Editing a helical minibinder against Corynebacterium NrdI

The starting design was a 63-residue minibinder that lay against its target mainly along its second helix, with help from the third. The target was NrdI from Corynebacterium, a flavoprotein involved in assembling class Ib ribonucleoside-diphosphate reductase.

Target sequence: MIVYWSGSGVTERIAKKYGGVHLNDYVPETRYTLIVPTYGSPRTGGGVPDAILQFLSLHGHCMDGVIGVGNTTFGEDFCFGAKDIATAFDVPLVTMIDMVPTREQAYTLNKIKEQYEEVS

Starting binder: GVLEEFEEIYKETAKGASPKQRKDLKKVLKAFKRFYPIYKRRGYSKKRIIRLFRKFLRAVLAQ

A model of the two together, with the target as the first chain:
């Protein structure tokens, strides 16, 4: 399945187009790809929201990959939270979306959705 | 070190926990062993990392 968390609604709008569910609606022991925003800078204590880290502490073993959502105005800090998650769980960082998916990113999201639908 | 301190805090927290809560507390312990190198590289103090660990354990108990 596709699982997301969203603070501002940007990540939610992206994820819902591809059948994504909020992490509160996750079905335990189901394989998933995570879509996460990154807020703030690592230098100011920003990063992955606590709700996401709490979810991953219980369900990270079923994660197939991570998709970041962020804003490239952060430069090197763009999607650093998604990068950290991918490293911590040794899973692919599939792509990093700058607010709105590109045409290629939309294709990737559709392929992921179809792959999970085939398994069910 | 910090990994031993995680184990001690886990054992203390688990004393009053149900079997299901103990299972989830153990998952949080394992996850923090994965998180620790990331937090250390980002310059988080040991004290801050321990405070985050306790916060996540309390979230399990609040369920």
């Amino acid at each position: 399945m596709i699982v997301y968390w969203s603070g501002s609604g940007v990540t939610e709008r992206i994820a819902k187009k591809y059948g994504g569910v909020h992490l509160n609606d996750y079905v335990p022991e189901t394989r998933y790809t995570l879509i996460v925003p990154t807020y703030g800078s690592p230098r100011t204590g920003g990063g992955v929201p606590d709700a996401i880290l709490q979810f991953l502490s219980l369900h990270g073993h079923c994660m197939d990959g991570v998709i970041g959502v962020g804003n490239t105005t952060f430069g090197e800090d763009f999607c650093f939270g998604a990068k950290d998650i991918a490293t911590a769980f040794d899973v692919p960082l599939v792509t990093m979306i700058d607010m709105v998916p590109t045409r290629e990113q939309a294709y990737t999201l559709n392929k992921i959705k179809e792959q999970y639908e085939e398994v069910s | 070190g910090v990994l031993e301190e995680f184990e001690e805090i886990y054992k203390e927290t688990a004393k009053g926990a149900s079997p299901k809560q103990r299972k989830d507390l153990k998952k949080v312990l394992k996850a923090f062993k994965r998180f620790y190198p990331i937090y250390k590289r980002r310059g988080y103090s040991k004290k801050r990392i321990i405070r985050l660990f306790r916060k996540f354990l309390r979230a399990v108990l609040a369920q």

Along the binder's second helix, Asp24 and Lys27 rested on the target's Leu58, Ala31 on Ser57, and Phe35 on Leu53 and Phe89. Further along, binder Arg34 hydrogen-bonded to the backbone of the target's Ala88, Ile38 lay across Asp84, Thr87 and Ala88, and Arg42 formed a salt bridge with Asp84. From the third helix, Lys55 and Phe56 reached the target around Asp50.

All structures and binding effects here were computed, not measured in a laboratory. Each variant made several edits to the binder and was compared with the running best, initially the starting design.

The first variant put arginine in place of Asp24, tyrosine in place of Phe35 and alanine in place of Arg42. Predicted binding was much weaker, and the binder could not be placed reliably. Alanine cannot keep the salt bridge to the target's Asp84, and tyrosine brings a hydroxyl toward the greasy Leu53 and Phe89, so either may have contributed.

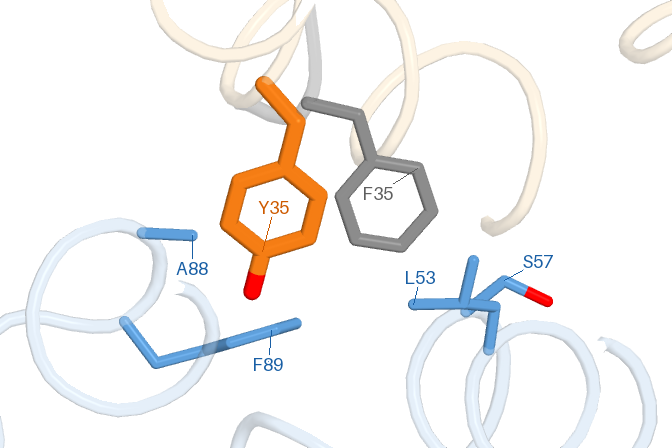
Tyrosine in place of Phe35, overlaid on the earlier pose near Leu53 and Phe89, with the old side chain gray, the new one orange and target residues blue. Dashes in these pictures mark polar contacts in a single prediction; the text follows the consensus of the predictions, so the two can differ.

Glycine in place of Ala31, tyrosine in place of Phe35 and phenylalanine in place of Ile38 were predicted to impair binding greatly. With no trustworthy pose, the reasons are guesses: glycine loosens helices and removes the methyl group that met the target's Ser57, while a ring at 38 might crowd Asp84 and Ala88.

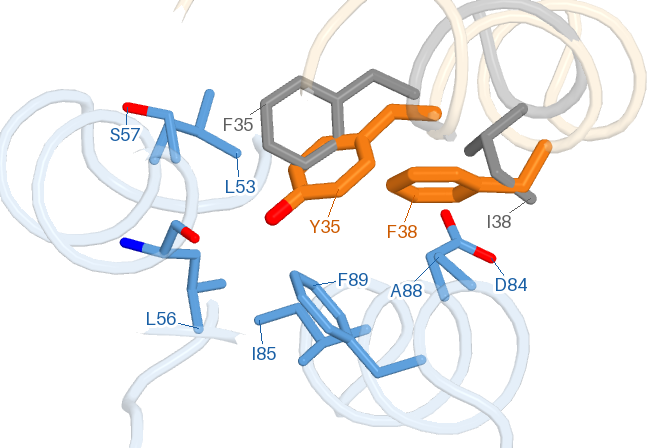
Tyrosine in place of Phe35 and phenylalanine in place of Ile38, with the target's Leu53, Asp84, Ala88 and Phe89.

Next came tryptophan in place of Phe35, arginine in place of Ile38 and asparagine in place of Arg48. Predicted binding was far weaker, with the placement uncertain. Arg48 had only grazed the target's Gly45, so suspicion falls more on the larger side chains at 35 and 38, where the originals already sat against the target.

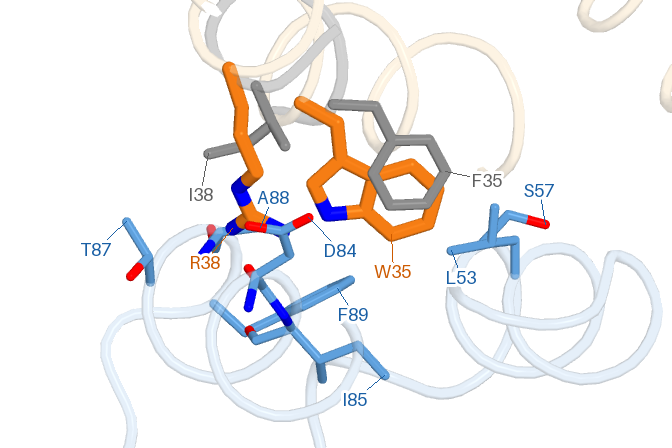
Tryptophan in place of Phe35 and arginine in place of Ile38, overlaid on the earlier pose by the target's Leu53, Asp84 and Phe89.

With glycine in place of Tyr39, lysine in place of Arg42 and valine in place of Gln63, predicted binding was weaker and no dependable pose emerged. Gln63 had made no lasting contact, and Tyr39 only brushed the target's Leu53. Lysine keeps the charge at 42 but lacks arginine's flat tip, which may have suited Pro42, Phe80 and Asp84 on the target.

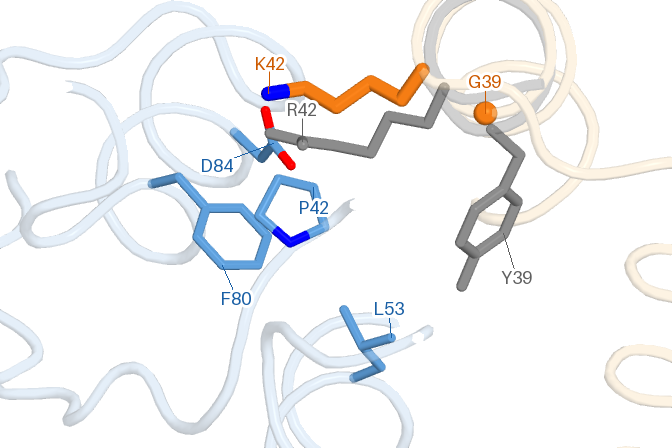
Lysine in place of Arg42 and glycine in place of Tyr39, overlaid on the earlier pose near the target's Pro42, Leu53, Phe80 and Asp84.

Methionine in place of Arg34, tryptophan in place of Ile38 and glycine in place of Arg42 were predicted to impair binding. The modelled arrangement was doubtful, but these side chains could supply neither the hydrogen bond from 34 to the target's Ala88 nor the salt bridge from 42 to Asp84.

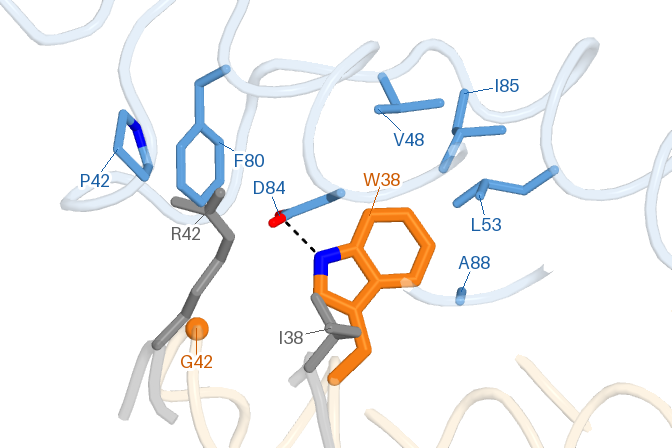
Tryptophan in place of Ile38 and glycine in place of Arg42, with the target's Pro42, Phe80, Asp84 and Ala88.

On the third helix, a variant put tyrosine in place of Arg48, tyrosine in place of Phe56 and isoleucine in place of Val60. Predicted binding was weaker, and the pose was unresolved. Of these, only Phe56 had been well seated, against the target's Asp50, Leu53 and Gln54, and an added hydroxyl may have fitted poorly there.

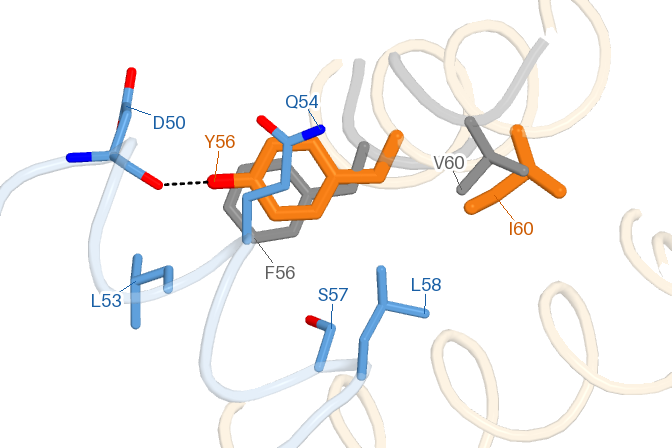
Tyrosine in place of Phe56 and isoleucine in place of Val60, beside the target's Asp50, Leu53 and Gln54.

Aspartate in place of Ala31, isoleucine in place of Arg34 and methionine in place of Tyr39 made predicted binding much weaker, without a credible pose. A charged group at 31, close against the target's Ser57, could be costly to bury, and isoleucine cannot make arginine's hydrogen bond to Ala88.

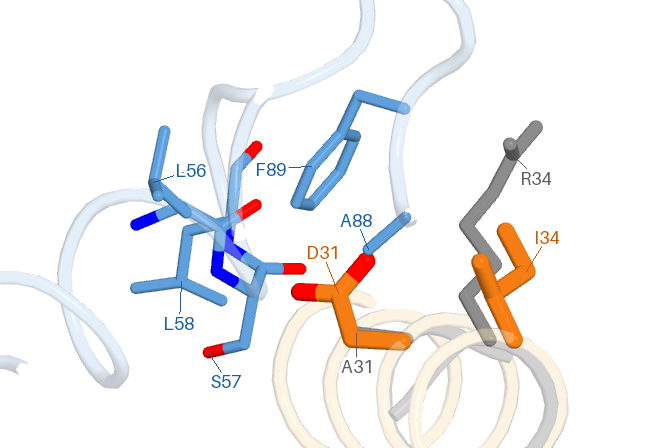
Aspartate in place of Ala31 and isoleucine in place of Arg34, overlaid on the earlier pose near the target's Ser57, Ala88 and Phe89.

Another variant combined threonine in place of Asp24, glutamine in place of Ala31 and valine in place of Tyr44. It was predicted to impair binding severely, and its position on the target was unclear. Tyr44, in a loop, had hardly met the target's Gly46. Glutamine may have been too long for alanine's place against Ser57, though the contact from 24 to Leu58 could also have suffered.

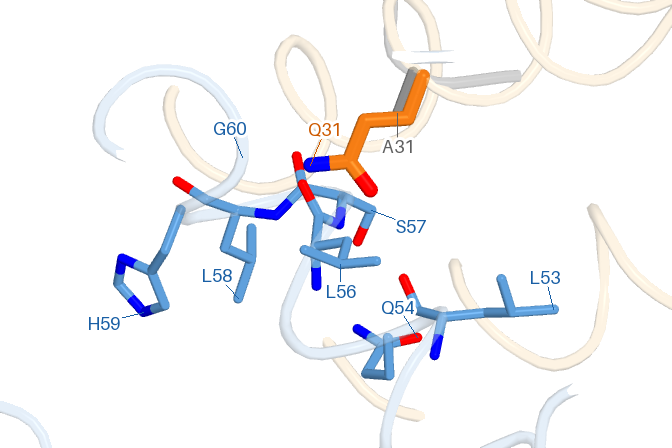
Glutamine in place of Ala31, overlaid on the earlier pose beside the target's Leu56, Ser57 and Leu58.

For glutamate in place of Arg34, methionine in place of Ile38 and serine in place of Ala59, predicted binding was weaker. No pose could be trusted. Ala59 had only skimmed the target's Gln54, whereas the charge reversal at 34 removed a hydrogen-bond donor, which the backbone carbonyl of Ala88 presumably needs.

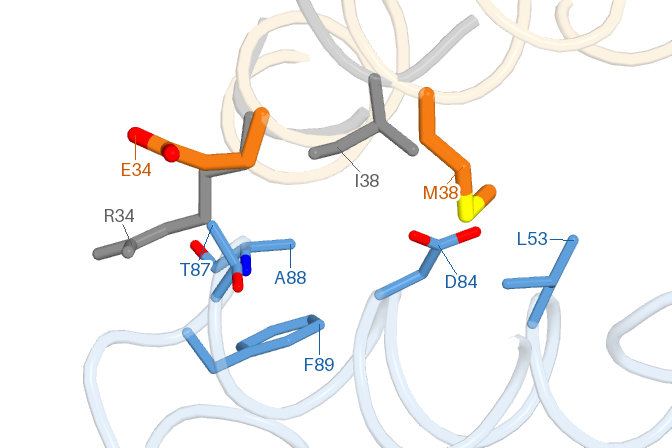
Methionine in place of Ile38 and glutamate in place of Arg34, with the target's Asp84, Thr87, Ala88 and Phe89.

Arginine in place of Asp24, arginine in place of Lys27 and phenylalanine in place of Arg34 were predicted to impair binding, leaving the docking uncertain. The edits at 24 and 27 concentrated positive charge where the binder had met the target's nonpolar Leu58, and the ring at 34 offered no hydrogen bond to Ala88. Their effects could not be separated.

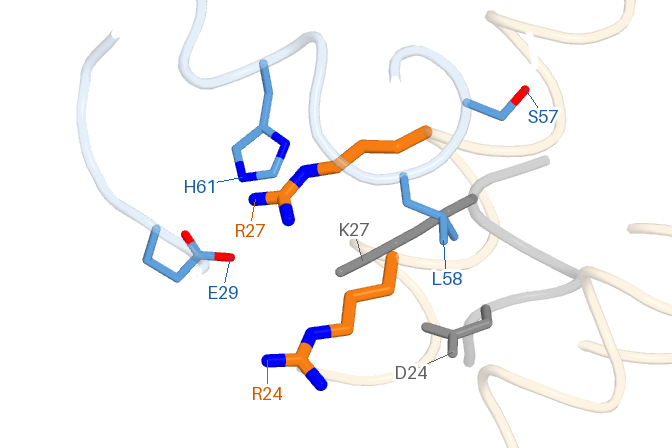
Arginine in place of both Lys27 and Asp24, near the target's Glu29, Leu58 and His61.

With histidine in place of Lys27, phenylalanine in place of Tyr39 and lysine in place of Arg41, predicted binding was much stronger. His27 settled against the target's His61, where lysine had leaned on Leu58. Phe39 pressed on Leu53, which tyrosine had only brushed, perhaps because a ring without a hydroxyl better suits that nonpolar surface. Position 41 made no lasting contact before or after.

Elsewhere, binder Val28 gained a backbone-to-backbone hydrogen bond with the target's Ser57, and Phe35 reached Leu56, suggesting a closer fit of the second helix. No single edit could be credited, and all three were carried into the new running best.

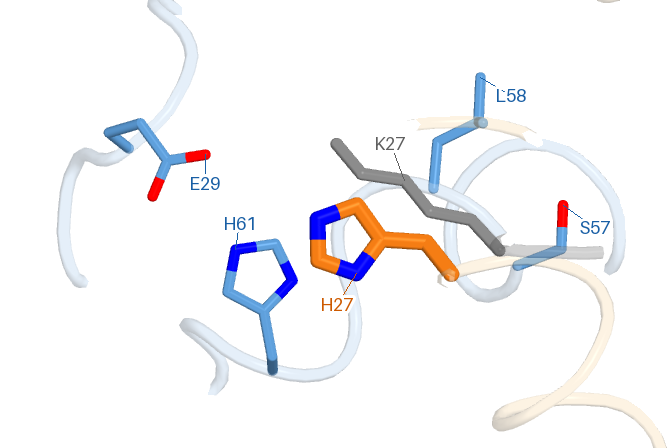
Histidine in place of Lys27, with the target's Glu29, Ser57, Leu58 and His61.

On that design, valine in place of Phe35, asparagine in place of Phe39 and lysine in place of Leu52 made predicted binding far weaker. The pose was unreliable, but both lost rings had covered the target's Leu53, and Leu52 had lightly touched it. Shorter or polar replacements probably left that patch poorly covered.

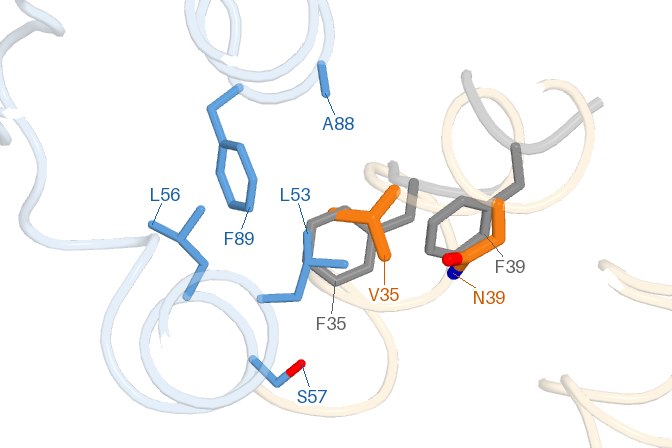
Valine in place of Phe35 and asparagine in place of Phe39, by the target's Leu53, Leu56 and Phe89.

Glutamate in place of Ala31, phenylalanine in place of Arg34 and isoleucine in place of Phe56 were predicted to impair binding greatly, with no convincing placement. The variant brought bulk and charge toward the target's Ser57, gave up the hydrogen bond to Ala88 and removed a ring from Leu53 and Gln54. Any of these might have mattered.

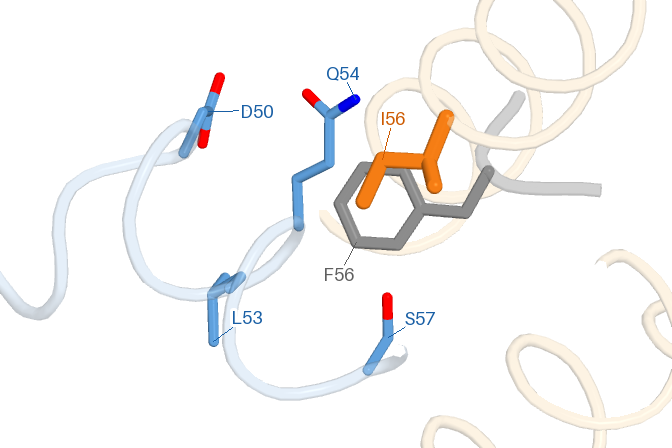
Isoleucine in place of Phe56, beside the target's Asp50, Leu53 and Gln54.

A further variant had phenylalanine in place of Arg34, valine in place of Phe35 and lysine in place of Arg42. Predicted binding was much weaker, and the complex could not be modelled with confidence. The arginines that had held the target's Ala88 and Asp84 were gone, and valine may have been too short to span Leu53 and Phe89.

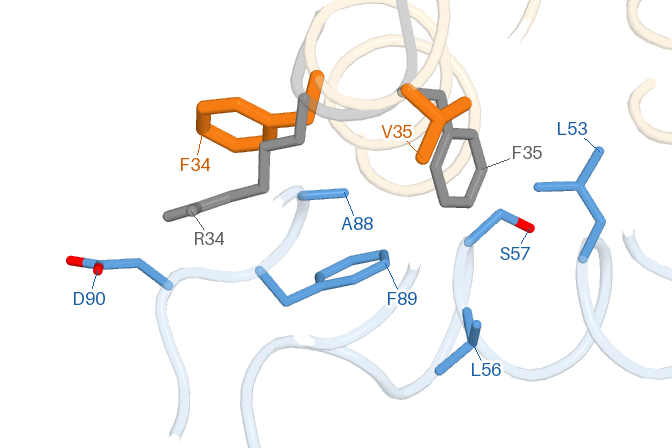
Valine in place of Phe35 and phenylalanine in place of Arg34, with the target's Leu53, Ala88 and Phe89.

Isoleucine in place of Val28, leucine in place of Phe35 and valine in place of Ile38 were predicted to improve binding. Ile28 kept the backbone hydrogen bond and contact with the target's Ser57, and its extra carbon reached Leu58. Leu35 let go of Leu56 but still spanned Leu53 and Phe89, while Val38 stayed on Asp84 and left Thr87.

Binder Ala31 now also touched the target's Phe89, although Lys55 lost its salt bridge to Asp50. Trimming 35 and 38 may have let the helix nestle differently, but no edit was tested alone. This variant became the running best, with all three edits kept.

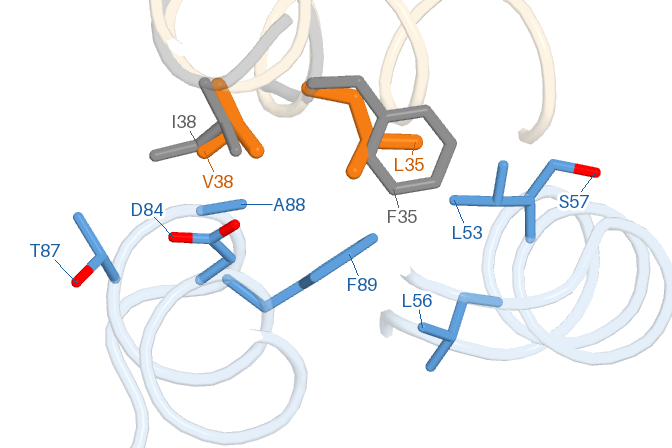
Leucine in place of Phe35 and valine in place of Ile38, among the target's Leu53, Leu56, Asp84, Thr87 and Phe89.

Then came serine in place of Ala31, tyrosine in place of Leu52 and asparagine in place of Ala59, and predicted binding was far weaker. Ser31 kept alanine's contacts and hydrogen-bonded to the backbone of the target's Leu56 and Ser57. Tyr52 hydrogen-bonded to Asp50, which leucine had only grazed, and position 59 still just skimmed Gln54. Binder Arg34, however, lost its bond to Ala88. These contacts do not fully explain so large a drop, though new hydrogen bonds may gain little when their partners must first shed water.

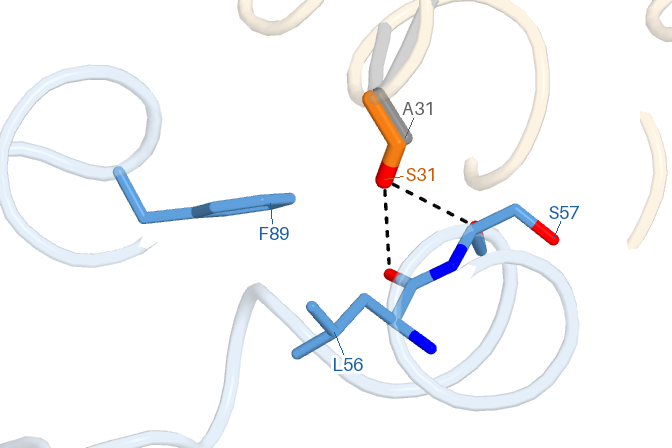
Serine in place of Ala31, with the target's Leu56, Ser57 and Phe89.

Methionine in place of Ile28, aspartate in place of Ala31 and leucine in place of Ala59 were predicted to impair binding sharply. The binder shifted. Asp31 still met the target's Ser57 and Phe89 and now bonded to the backbone of Gly60 and His61, but Met28 lost the bond to Ser57, keeping only Leu58. Leu59 made no lasting contact.

Binder Phe32 picked up the target's Ser57 and Leu35 reached Leu56, yet Asp24 and His27 left Leu58, and Arg34 lost its bond to Ala88. Asp24 also came near the target's like-charged Glu29. Accommodating aspartate may have pushed the helix out of position.

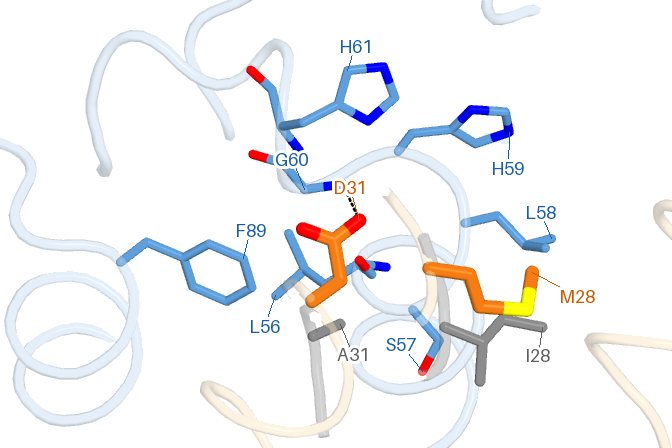
Aspartate in place of Ala31 and methionine in place of Ile28, near the target's Ser57, Leu58, Gly60, His61 and Phe89.

The best design overall carried His27, Ile28, Leu35, Val38, Phe39 and Lys41. Its predicted binding was much stronger than the start's, and its interface was modelled with confidence.

Final binder: GVLEEFEEIYKETAKGASPKQRKDLKHILKAFKRLYPVFKKRGYSKKRIIRLFRKFLRAVLAQ

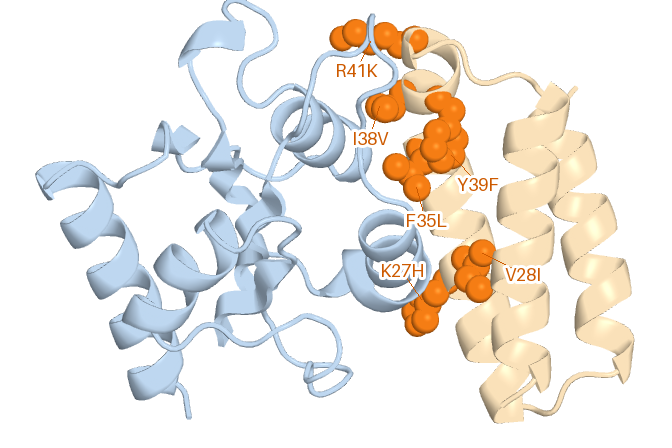
The final complex, with the target pale blue, the binder pale orange and side chains that differ from the start as orange spheres.

Because edits came in groups, the lessons for single positions are inferences. The predictions favor a binder whose second helix lies close to the target, with nonpolar side chains covering Leu53 and Phe89: leucine at binder position 35 and phenylalanine at 39 and 56. Small alanine suits 31, against the target's Ser57 and Phe89, and compact valine suits 38, against Asp84. At one end, Asp24, His27 and Ile28 cover the target's Leu58, with His27 also meeting His61 and the backbone of 28 bonding to Ser57. Arginines at 34 and 42 supply polar anchors to the target's Ala88 backbone and Asp84.

The predictions argue against replacing either arginine, even with lysine at 42, or exchanging Ala31 or Phe56. They also disfavor long or bulky side chains at 38, and tyrosine, tryptophan or valine at 35. Against this target, they favor a close nonpolar fit with the existing anchors intact over extra hydrogen bonds.